# Antibody mutations against a bacterial transcription activator effector binding protein

Target, a bacterial transcription activator effector binding protein (possibly one domain of it): MDNFKIIGISTETTNESMVDIENLWGKFWGENIADKIPNKVGDEFYAVYTDYESDYTGKYTLIIGFPVTTLDNIPDGFVGREIFVGKAKKYISKGKMPEAIIKTWTEIWQDAQLKRAYRADVTVHGQKYFDGDNAEIETYISIID

Starting antibody Fv, with heavy chain (HC) and light chain (LC) each numbered sequentially: VH: QVQLVQSGAEVKKPGSSVKVSCKASGYNFNKYFMHWVRQAPGQGLEWMGWIVASTGKTQYNEKFKGRVTITADKSTSTAYMELSSLRSEDTAVYYCARLTLDSGYWGQGTTVTVSS VL: DIQMTQSPSSLSASVGDRVTITCKASQNIYFILAWYQQKPGKAPKSLISSASDLASGVPSRFSGSGSGTDFTLTISSLQPEDFATYFCQQGFLITSTFGQGTKVEIK

In silico complex, binder last:
């Protein structure tokens, strides 16, 4: 997966609770964040997991936003970051959301042989995300080597 | 034909330690987590922690953190749980279990009795 | 930690009865819930995974439903071999928690 720039809203959290993640998504939809991000590359919105202190059991940053052409003019209350994923394993979540993506993440966490690099992990929400029971999204997990 | 075979019953004095083994067969030991769960007489199931067999990474129930140590030996496909500073309330059956989104396989249990 | 609360703690029922056991999570666990059956002196046995998926060899009289925080195990017509203790278990996120159990006894 190629490097990209993102502007979005963020939270620091852990996988001990979903509350911070659920609140950030609530803000994303409830405050029309998509409309406030300048210079978007396209219509897909990204969830980026980055700044891992250690592994999935430690602290990390979640950014919800859009790939952008420039990090100039970041709106108040937003973050801008350059994201490096590198070599990645691609997962496809099919079905009703959020159940489909929760299933994918559970499978990732329970795969004791997946050699994660913890650089940055990315879920891409394209047009198919809105297809209800037939929704489809892609998750890229950074891997070693 | 997943099998989890645990070591035999133990009788211990307060203040000592116990180490229970769980030998796995019928699957790739390195692909899965191993959980440890205990059950005091007449009581419910209490999760103690898990280990990632391939890396040795552990996560513990906070109640037992500082007294429990979970380990794995990949060469023998065996997981271990050691509980230190034993008290009478640690009297329980101790289970190893392979718990995933899709399935749960349990060892036969190991009775640990802590008596003064 | 995610707490799991089962109701009732025990119940008495007759062969043929419809039995309903509930399990409540202290926070959203989506569908990441399992049900186990345990008979005296035995290890727990898987009944249901992912809230509603029957384990291999489990009779169709067992069913699971629910998502989020509220989950239900139903036995549509209780059989003599179903007198046991039932546990729910969440495996969401990085920890796991069991409900306290529900003992199903002969009336």
């Amino acid at each position: 997966m190629d490097n990209f720039k993102i502007i979005g809203i963020s939270t620091e959290t852990t996988n001990e609770s979903m509350v911070d993640i659920e609140n950030l998504w609530g803000k994303f939809w409830g405050e029309n964040i998509a409309d406030k991000i300048p210079n978007k590359v396209g219509d897909e919105f990204y969830a980026v997991y980055t700044d891992y202190e250690s592994d999935y059991t430690g602290k990390y940053t979640l950014i919800i936003g859009f790939p952008v052409t420039t990090l100039d003019n970041i709106p108040d209350g937003f973050v801008g970051r350059e994201i490096f994923v590198g070599k990645a394993k691609k997962y496809i979540s099919k079905g009703k959301m959020p159940e489909a993506i929760i299933k994918t993440w559970t499978e990732i966490w329970q795969d004791a042989q997946l050699k994660r690099a913890y650089r940055a992990d990315v879920t891409v929400h394209g047009q198919k995300y809105f297809d209800g029971d037939n929704a489809e999204i892609e998750t890229y997990i950074s891997i070693i080597d | 034909q997943v099998q989890l075979v645990q070591s035999g019953a133990e009788v211990k004095k307060p203040g000592s330690s116990v180490k229970v083994s769980c030998k796995a067969s019928g699957y790739n030991f390195n692909k899965y987590f191993m959980h440890w769960v205990r059950q005091a007489p007449g009581q419910g199931l209490e999760w103690m922690g898990w280990i990632v067999a391939s890396t040795g990474k552990t996560q513990y129930n906070e109640k037992f953190k500082g007294r429990v140590t979970i380990t794995a030996d990949k060469s023998t496909s065996t997981a271990y749980m050691e509980l230190s500073s034993l008290r009478s309330e640690d009297t329980a059956v101790y289970y190893c279990a392979r718990l995933t989104l899709d399935s749960g396989y349990w060892g036969q249990g190991t009775t640990v009795t802590v008596s003064s | 930690d995610i707490q799991m609360t089962q109701s009732p703690s025990s119940l008495s029922a007759s062969v043929g009865d419809r039995v309903t056991i509930t399990c409540k999570a202290s926070q959203n666990i989506y569908f990441i819930l399992a049900w186990y059956q345990q008979k005296p002196g035995k290890a727990p046995k898987s009944l249901i995974s992912s809230a509603s998926d029957l384990a291999s060899g489990v009779p169709s009289r067992f069913s699971g439903s629910g998502s989020g925080t509220d989950f239900t195990l139903t036995i549509s017509s209780l059989q003599p071999e179903d007198f046991a203790t039932y546990f729910c278990q969440q495996g969401f996120l990085i920890t796991s928690t069991f409900g306290q159990g529900t003992k199903v006894e002969i009336k």

All structures and outcomes here are computed predictions, not experimental measurements.

## 1. LC Tyr30→Val

LC Tyr30, in CDR-L1, packs against target Met18, Pro98 and Ile102 and hydrogen-bonds to Glu22. The variant's predicted grip loosens sharply, so the starting design remains the incumbent, the best so far. Valine keeps only Met18 and Ile102, and LC Phe92 loses both. In this background, the missing hydrogen bond and weakened hydrophobic cluster probably explain the loss.

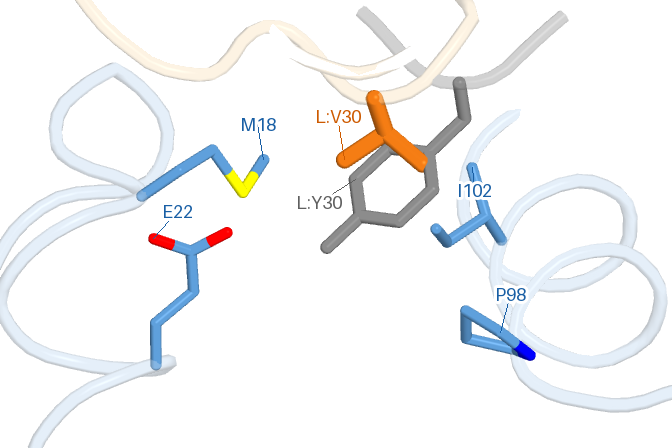
LC Tyr30→Val with target Met18, Glu22, Pro98 and Ile102 (old side chain gray, new one orange, target residues blue). Throughout, dashed lines are the polar contacts of just the one model drawn; some don't hold up in repeat predictions, and the text doesn't count them.

## 2. HC Lys31→Met, Trp50→Val and Lys57→His

HC Lys31 (CDR-H1) touches target Gln113 and shares a backbone hydrogen bond with Ala112. In CDR-H2, Trp50 grazes target Tyr56 and Thr57, while Lys57 forms a salt bridge with Asp55 and a hydrogen bond with Thr57. Against the incumbent, the candidate loses heavily on predicted affinity. No reliable binding arrangement emerges. Removing the charge that faces Asp55 may contribute, but the mutations cannot be separated.

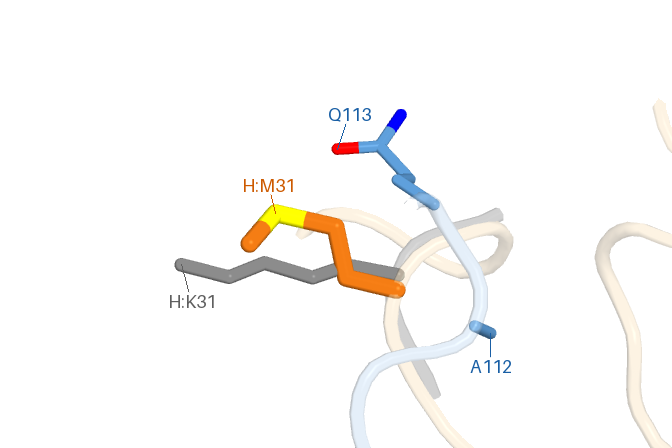
HC Lys31→Met, overlaid on the earlier design's pose, with target Ala112 and Gln113.

## 3. LC Ile94→Ser

LC Ile94, in CDR-L3, lies against the target's loop residues Asn15, Glu16, Tyr56 and Thr57. The predicted binding outcome is a loss. Serine hydrogen-bonds to Glu16 and keeps Thr57 but leaves Tyr56, and HC Lys57 loses its hold on Thr57. A polar bond seems a poor substitute for nonpolar packing here.

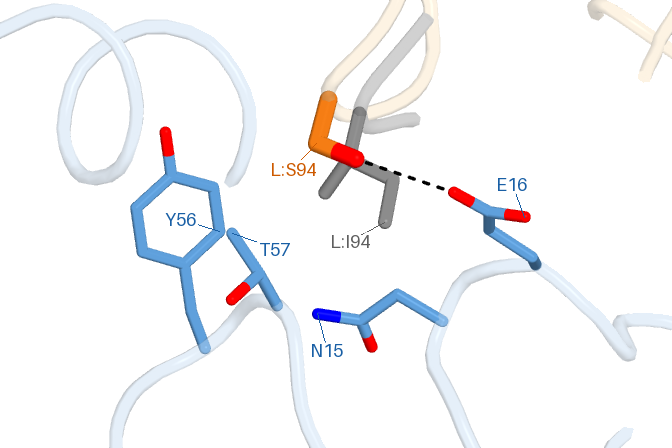
LC Ile94→Ser with target Asn15, Glu16, Tyr56 and Thr57.

## 4. LC Leu93→Ser

LC Leu93, also in CDR-L3, contacts target Asn15, Glu16, Ser17, Met18 and Trp109. The modelled grip tightens, and this candidate becomes the incumbent. Serine only brushes the target, but HC Phe33 now reaches Trp109 and HC Trp50 packs against Tyr56. A small residue probably lets these aromatic groups settle together.

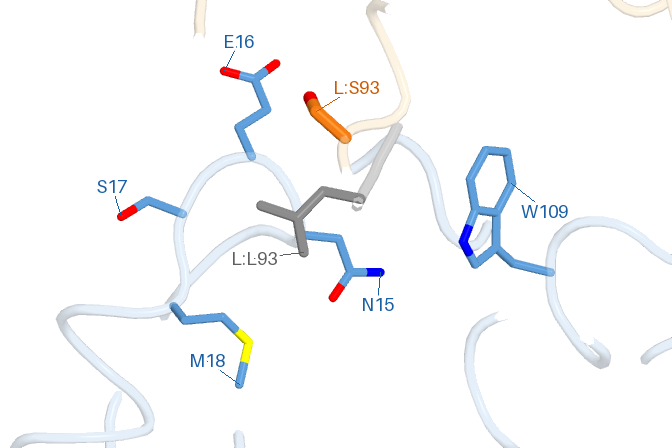
LC Leu93→Ser with target Asn15, Glu16, Ser17, Met18 and Trp109.

## 5. LC Ile94→Val

In the incumbent, LC Ile94 touches target Tyr56 and Thr57. The valine variant ties on predicted affinity and is not kept. It retains both contacts and adds Trp109, suggesting that either branched, nonpolar side chain serves.

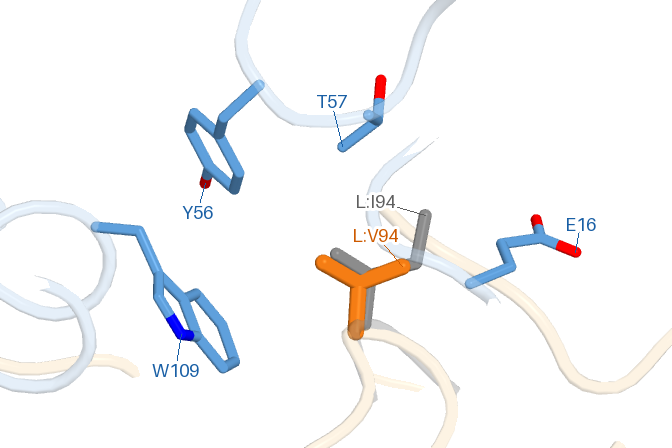
LC Ile94→Val with target Glu16, Tyr56, Thr57 and Trp109.

## 6. HC Lys31→Leu, LC Phe92→Leu and LC Ser93→Leu

HC Lys31 engages target Ala112 and Gln113. In CDR-L3, Phe92 rests on target Met18, and Ser93 skims Asn15, Glu16 and Trp109. Relative to the incumbent, the computed result is a loss. HC Leu31 keeps Gln113 but lacks the backbone bond to Ala112, which HC Phe33 also leaves. LC Leu92 keeps Met18, and LC Leu93 presses on Glu16 and Ser17. Undoing the favorable serine likely accounts for part of the decline.

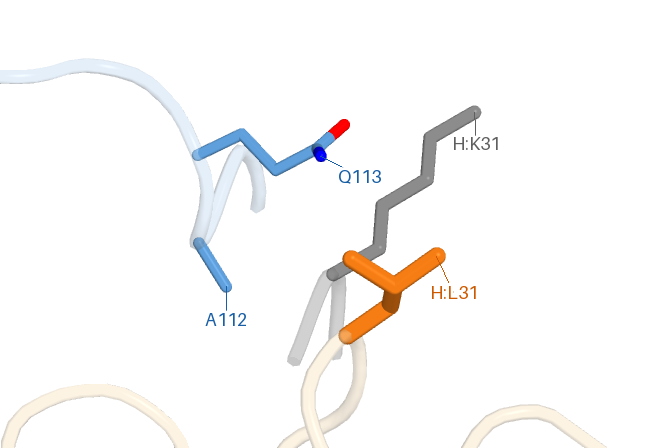
HC Lys31→Leu with target Ala112 and Gln113.

## 7. HC Asn28→Gly, HC Trp50→Ser and LC Phe92→Met

HC Asn28 (CDR-H1) lightly touches target Gln113, HC Trp50 packs against Tyr56, and LC Phe92 against Met18. The predicted grip loosens greatly. The candidate has no dependable pose, so its contacts offer no explanation. Removing aromatic rings from both chains is a plausible cause.

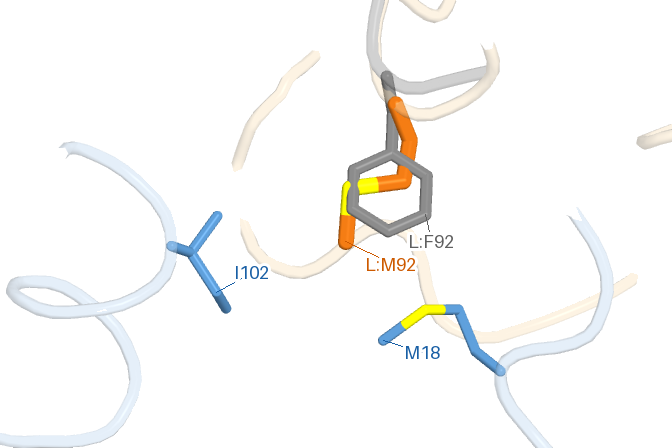
LC Phe92→Met with target Met18 and Ile102.

## 8. LC Tyr30→Val

This mutation now enters the LC Ser93 background, where Tyr30 still contacts target Met18, Pro98 and Ile102 and bonds to Glu22. Against the incumbent, the variant loses on modelled affinity. Valine touches Glu99 and Ile102, while LC Phe31 loses Ile102. A new bond from LC Gln27 to the target's Met18 backbone apparently fails to compensate in this setting.

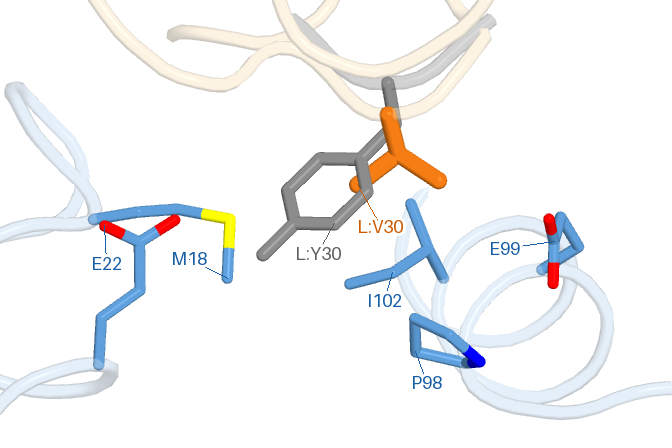
LC Tyr30→Val with target Met18, Glu22, Pro98, Glu99 and Ile102.

## 9. LC Phe31→Leu

LC Phe31, in CDR-L1, covers the target's helical residues Glu99, Ile102 and Lys103. The predicted binding outcome is a gain, and the mutation joins the incumbent. Leucine keeps Glu99 and Lys103. LC Asp53 gains a salt bridge with Lys103 and HC Asn28 a hydrogen bond with Gln113, although LC Gln27 releases Ser17. The smaller side chain may give the charged pair room to meet.

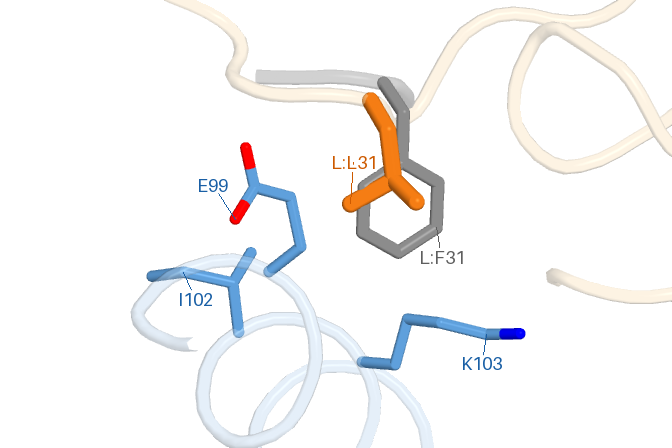
LC Phe31→Leu with target Glu99, Ile102 and Lys103.

## 10. LC Ile94→Val

LC Ile94 now touches target Glu16, Tyr56, Thr57 and Trp109. The computed grip neither tightens nor loosens, and the incumbent stands. Valine retains Tyr56 and Trp109, and its backbone bonds to Glu16, while LC Gln27 loses its own bond to that residue. Preserved packing on the aromatic rings probably explains the tie.

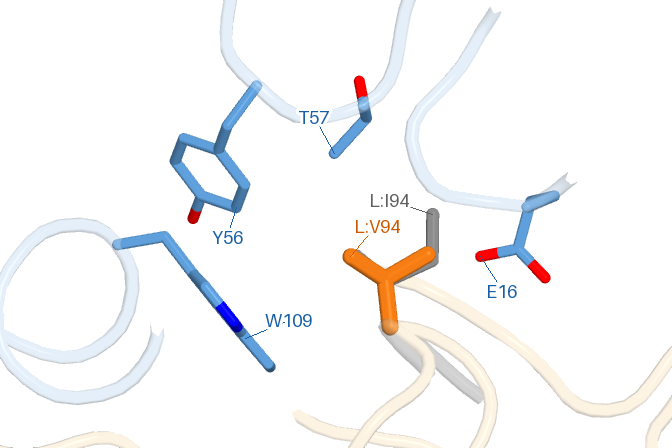
LC Ile94→Val with target Glu16, Tyr56, Thr57 and Trp109.

## 11. HC Phe33→Asn, HC Lys57→Phe and LC Phe92→Tyr

HC Phe33 (CDR-H1) sits against target Trp109, Gln110 and Ala112. HC Lys57 pairs with Asp55 and touches Thr57, and LC Phe92 contacts Met18 and Ile102. The candidate loses to the incumbent by a wide margin in predicted affinity, and its placement is uncertain. It removes a packing ring and a complementary charge and puts a hydroxyl beside a hydrophobic patch, any of which could be responsible.

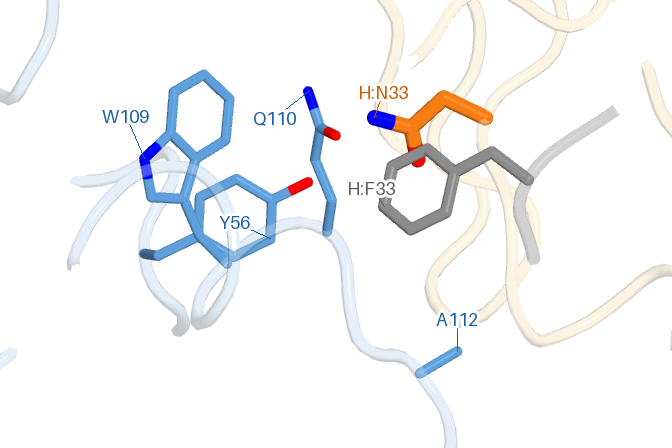
HC Phe33→Asn with target Tyr56, Trp109, Gln110 and Ala112.

## 12. HC Thr100→Asp, LC Tyr30→Val and LC Ile94→Val

HC Thr100 (CDR-H3) grazes target Gln110. LC Tyr30 contacts Met18, Glu22, Pro98 and Ile102, and LC Ile94 touches Glu16, Tyr56, Thr57 and Trp109. The modelled binding outcome is a gain, and all three mutations are carried forward.

HC Asp100 remains marginal to the interface, LC Val30 packs against Pro98, Glu99 and Ile102, and LC Val94 keeps Tyr56 and Trp109. HC Phe33 gains Tyr56, and LC Gln27 bonds to Ser17 again. The contacts do not single out a cause. Val30 was unfavorable alone in earlier backgrounds, so its effect may depend on LC Leu31 or the accompanying mutations.

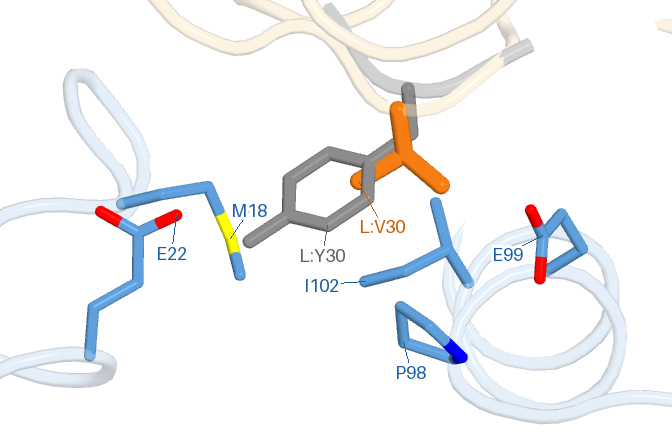
LC Tyr30→Val with target Met18, Glu22, Pro98, Glu99 and Ile102.

## 13. LC Ser93→Asn

LC Ser93 makes only glancing contact with target Asn15, Glu16 and Trp109. The variant's predicted grip loosens sharply. Asparagine packs against Glu16, while the HC loses its Asn28 bond to Gln113, its Lys31 salt bridge with Asp111 and its Phe33 contact with Tyr56. Since both leucine and asparagine fare worse than serine, size probably matters more than polarity here.

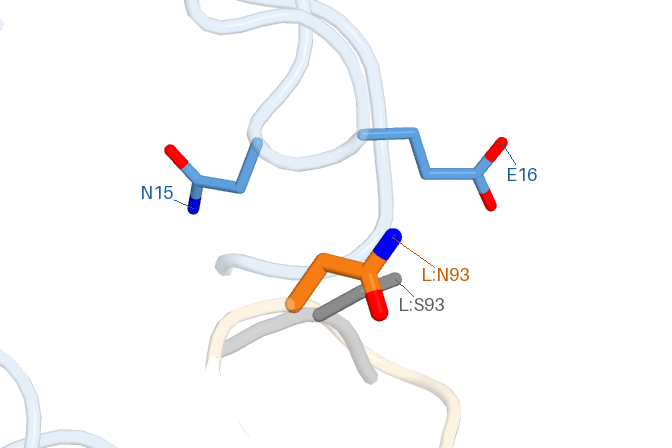
LC Ser93→Asn with target Asn15 and Glu16.

## 14. HC Asn30→Ser, HC Phe33→His and LC Val94→Ser

HC Asn30 (CDR-H1) brushes target Ala112 and Gln113. HC Phe33 contacts Tyr56, Trp109, Gln110 and Ala112, and LC Val94 shares Tyr56 and Trp109. Against the incumbent, the candidate loses heavily on computed affinity. HC Ser30 stays peripheral, HC His33 bonds to Tyr56 and packs only against Gln110, and LC Ser94 bonds to Glu16. HC Trp50 also leaves Tyr56. The new hydrogen bonds apparently cannot replace the nonpolar cover over Tyr56 and Trp109.

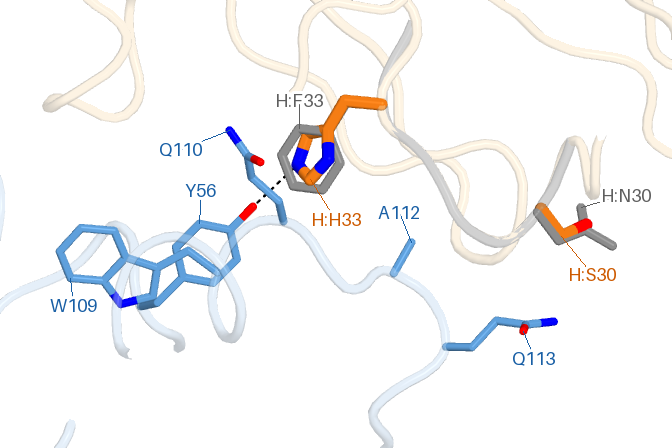
HC Phe33→His and Asn30→Ser with target Tyr56, Trp109, Gln110, Ala112 and Gln113.

## 15. HC Lys57→Ser, LC Phe92→Tyr and LC Thr95→Pro

HC Lys57 lies along target Asp55, Tyr56 and Thr57, forming its salt bridge and hydrogen bond. LC Phe92 touches Met18 and Ile102, while LC Thr95 (CDR-L3) has no consistent contact. The predicted binding outcome is a large loss. No pose is trustworthy, but the lost charge, the added hydroxyl or a loop constrained by proline could each contribute.

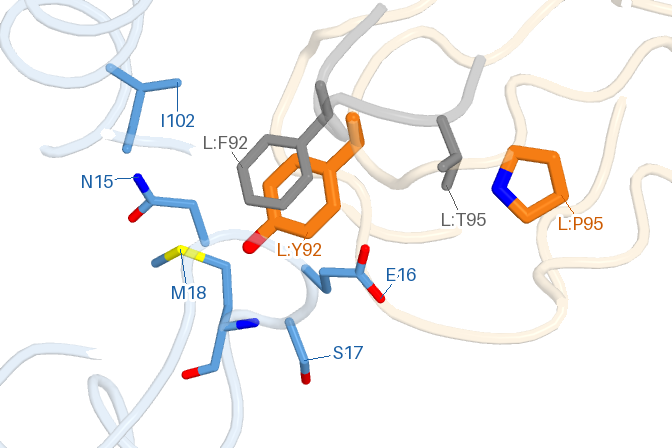
LC Phe92→Tyr and Thr95→Pro, overlaid on the earlier design's pose, with target Asn15, Glu16, Ser17, Met18 and Ile102.

## 16. HC Asn28→Asp, LC Gln27→His and LC Leu31→Lys

HC Asn28 hydrogen-bonds to target Gln113, and LC Gln27 (CDR-L1) to Ser17. LC Leu31 packs against Glu99 and Lys103. The modelled grip loosens, and the incumbent stays. HC Asp28 keeps its bond, but LC His27 hardly reaches Ser17, LC Lys31 retains only Glu99, and the salt bridge from HC Lys31 to target Asp111 disappears. Repulsion between the new lysine and target Lys103 is one possible factor.

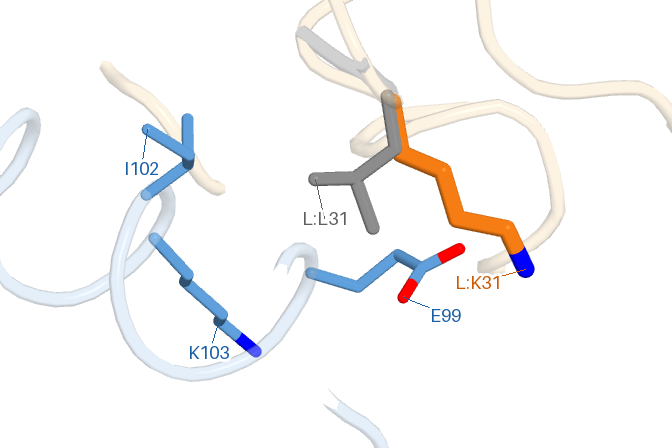
LC Leu31→Lys with target Glu99, Ile102 and Lys103.

## Final design and the target's preferences

Candidate 12 is the best overall, with a confidently modelled interface and predicted binding far stronger than the starting design's. It carries HC Thr100→Asp and LC Tyr30→Val, Phe31→Leu, Leu93→Ser and Ile94→Val.

Final sequence: VH: QVQLVQSGAEVKKPGSSVKVSCKASGYNFNKYFMHWVRQAPGQGLEWMGWIVASTGKTQYNEKFKGRVTITADKSTSTAYMELSSLRSEDTAVYYCARLDLDSGYWGQGTTVTVSS VL: DIQMTQSPSSLSASVGDRVTITCKASQNIVLILAWYQQKPGKAPKSLISSASDLASGVPSRFSGSGSGTDFTLTISSLQPEDFATYFCQQGFSVTSTFGQGTKVEIK

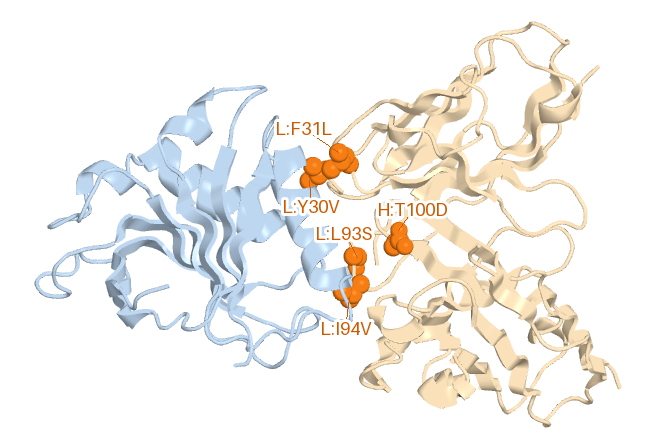
The whole final complex, with the target pale blue, the binder pale orange and side chains that differ from the start as orange spheres.

The predictions favor nonpolar packing on two target patches. Tyr56 and Trp109 are covered by HC Phe33 and LC Val94 (isoleucine serves similarly), with HC Trp50 also on Tyr56. Met18 and Ile102 are met by LC Phe92, with LC Val30 and Ile32 also on Ile102. LC position 93 does best with a small serine, and LC position 31 with leucine beside target Glu99 and Lys103.

Complementary charges accompany this packing: HC Lys57 with target Asp55, HC Lys31 with Asp111, and LC Asp53 with Lys103. Hydrogen bonds link HC Lys31 and Ser54 to the Ala112 backbone, HC Leu101 to Gln110, HC Asn28 to Gln113, LC Gln27 to Ser17 and LC Asn28 to Glu22.

The predictions disfavor larger residues at LC 93, serine at LC 94, and valine at LC 30 without the accompanying changes. Every candidate replacing HC Lys31, Phe33, Trp50, Lys57 or LC Phe92 also fares worse. Those replacements always come in combinations, so the evidence favors keeping these residues without establishing what each contributes.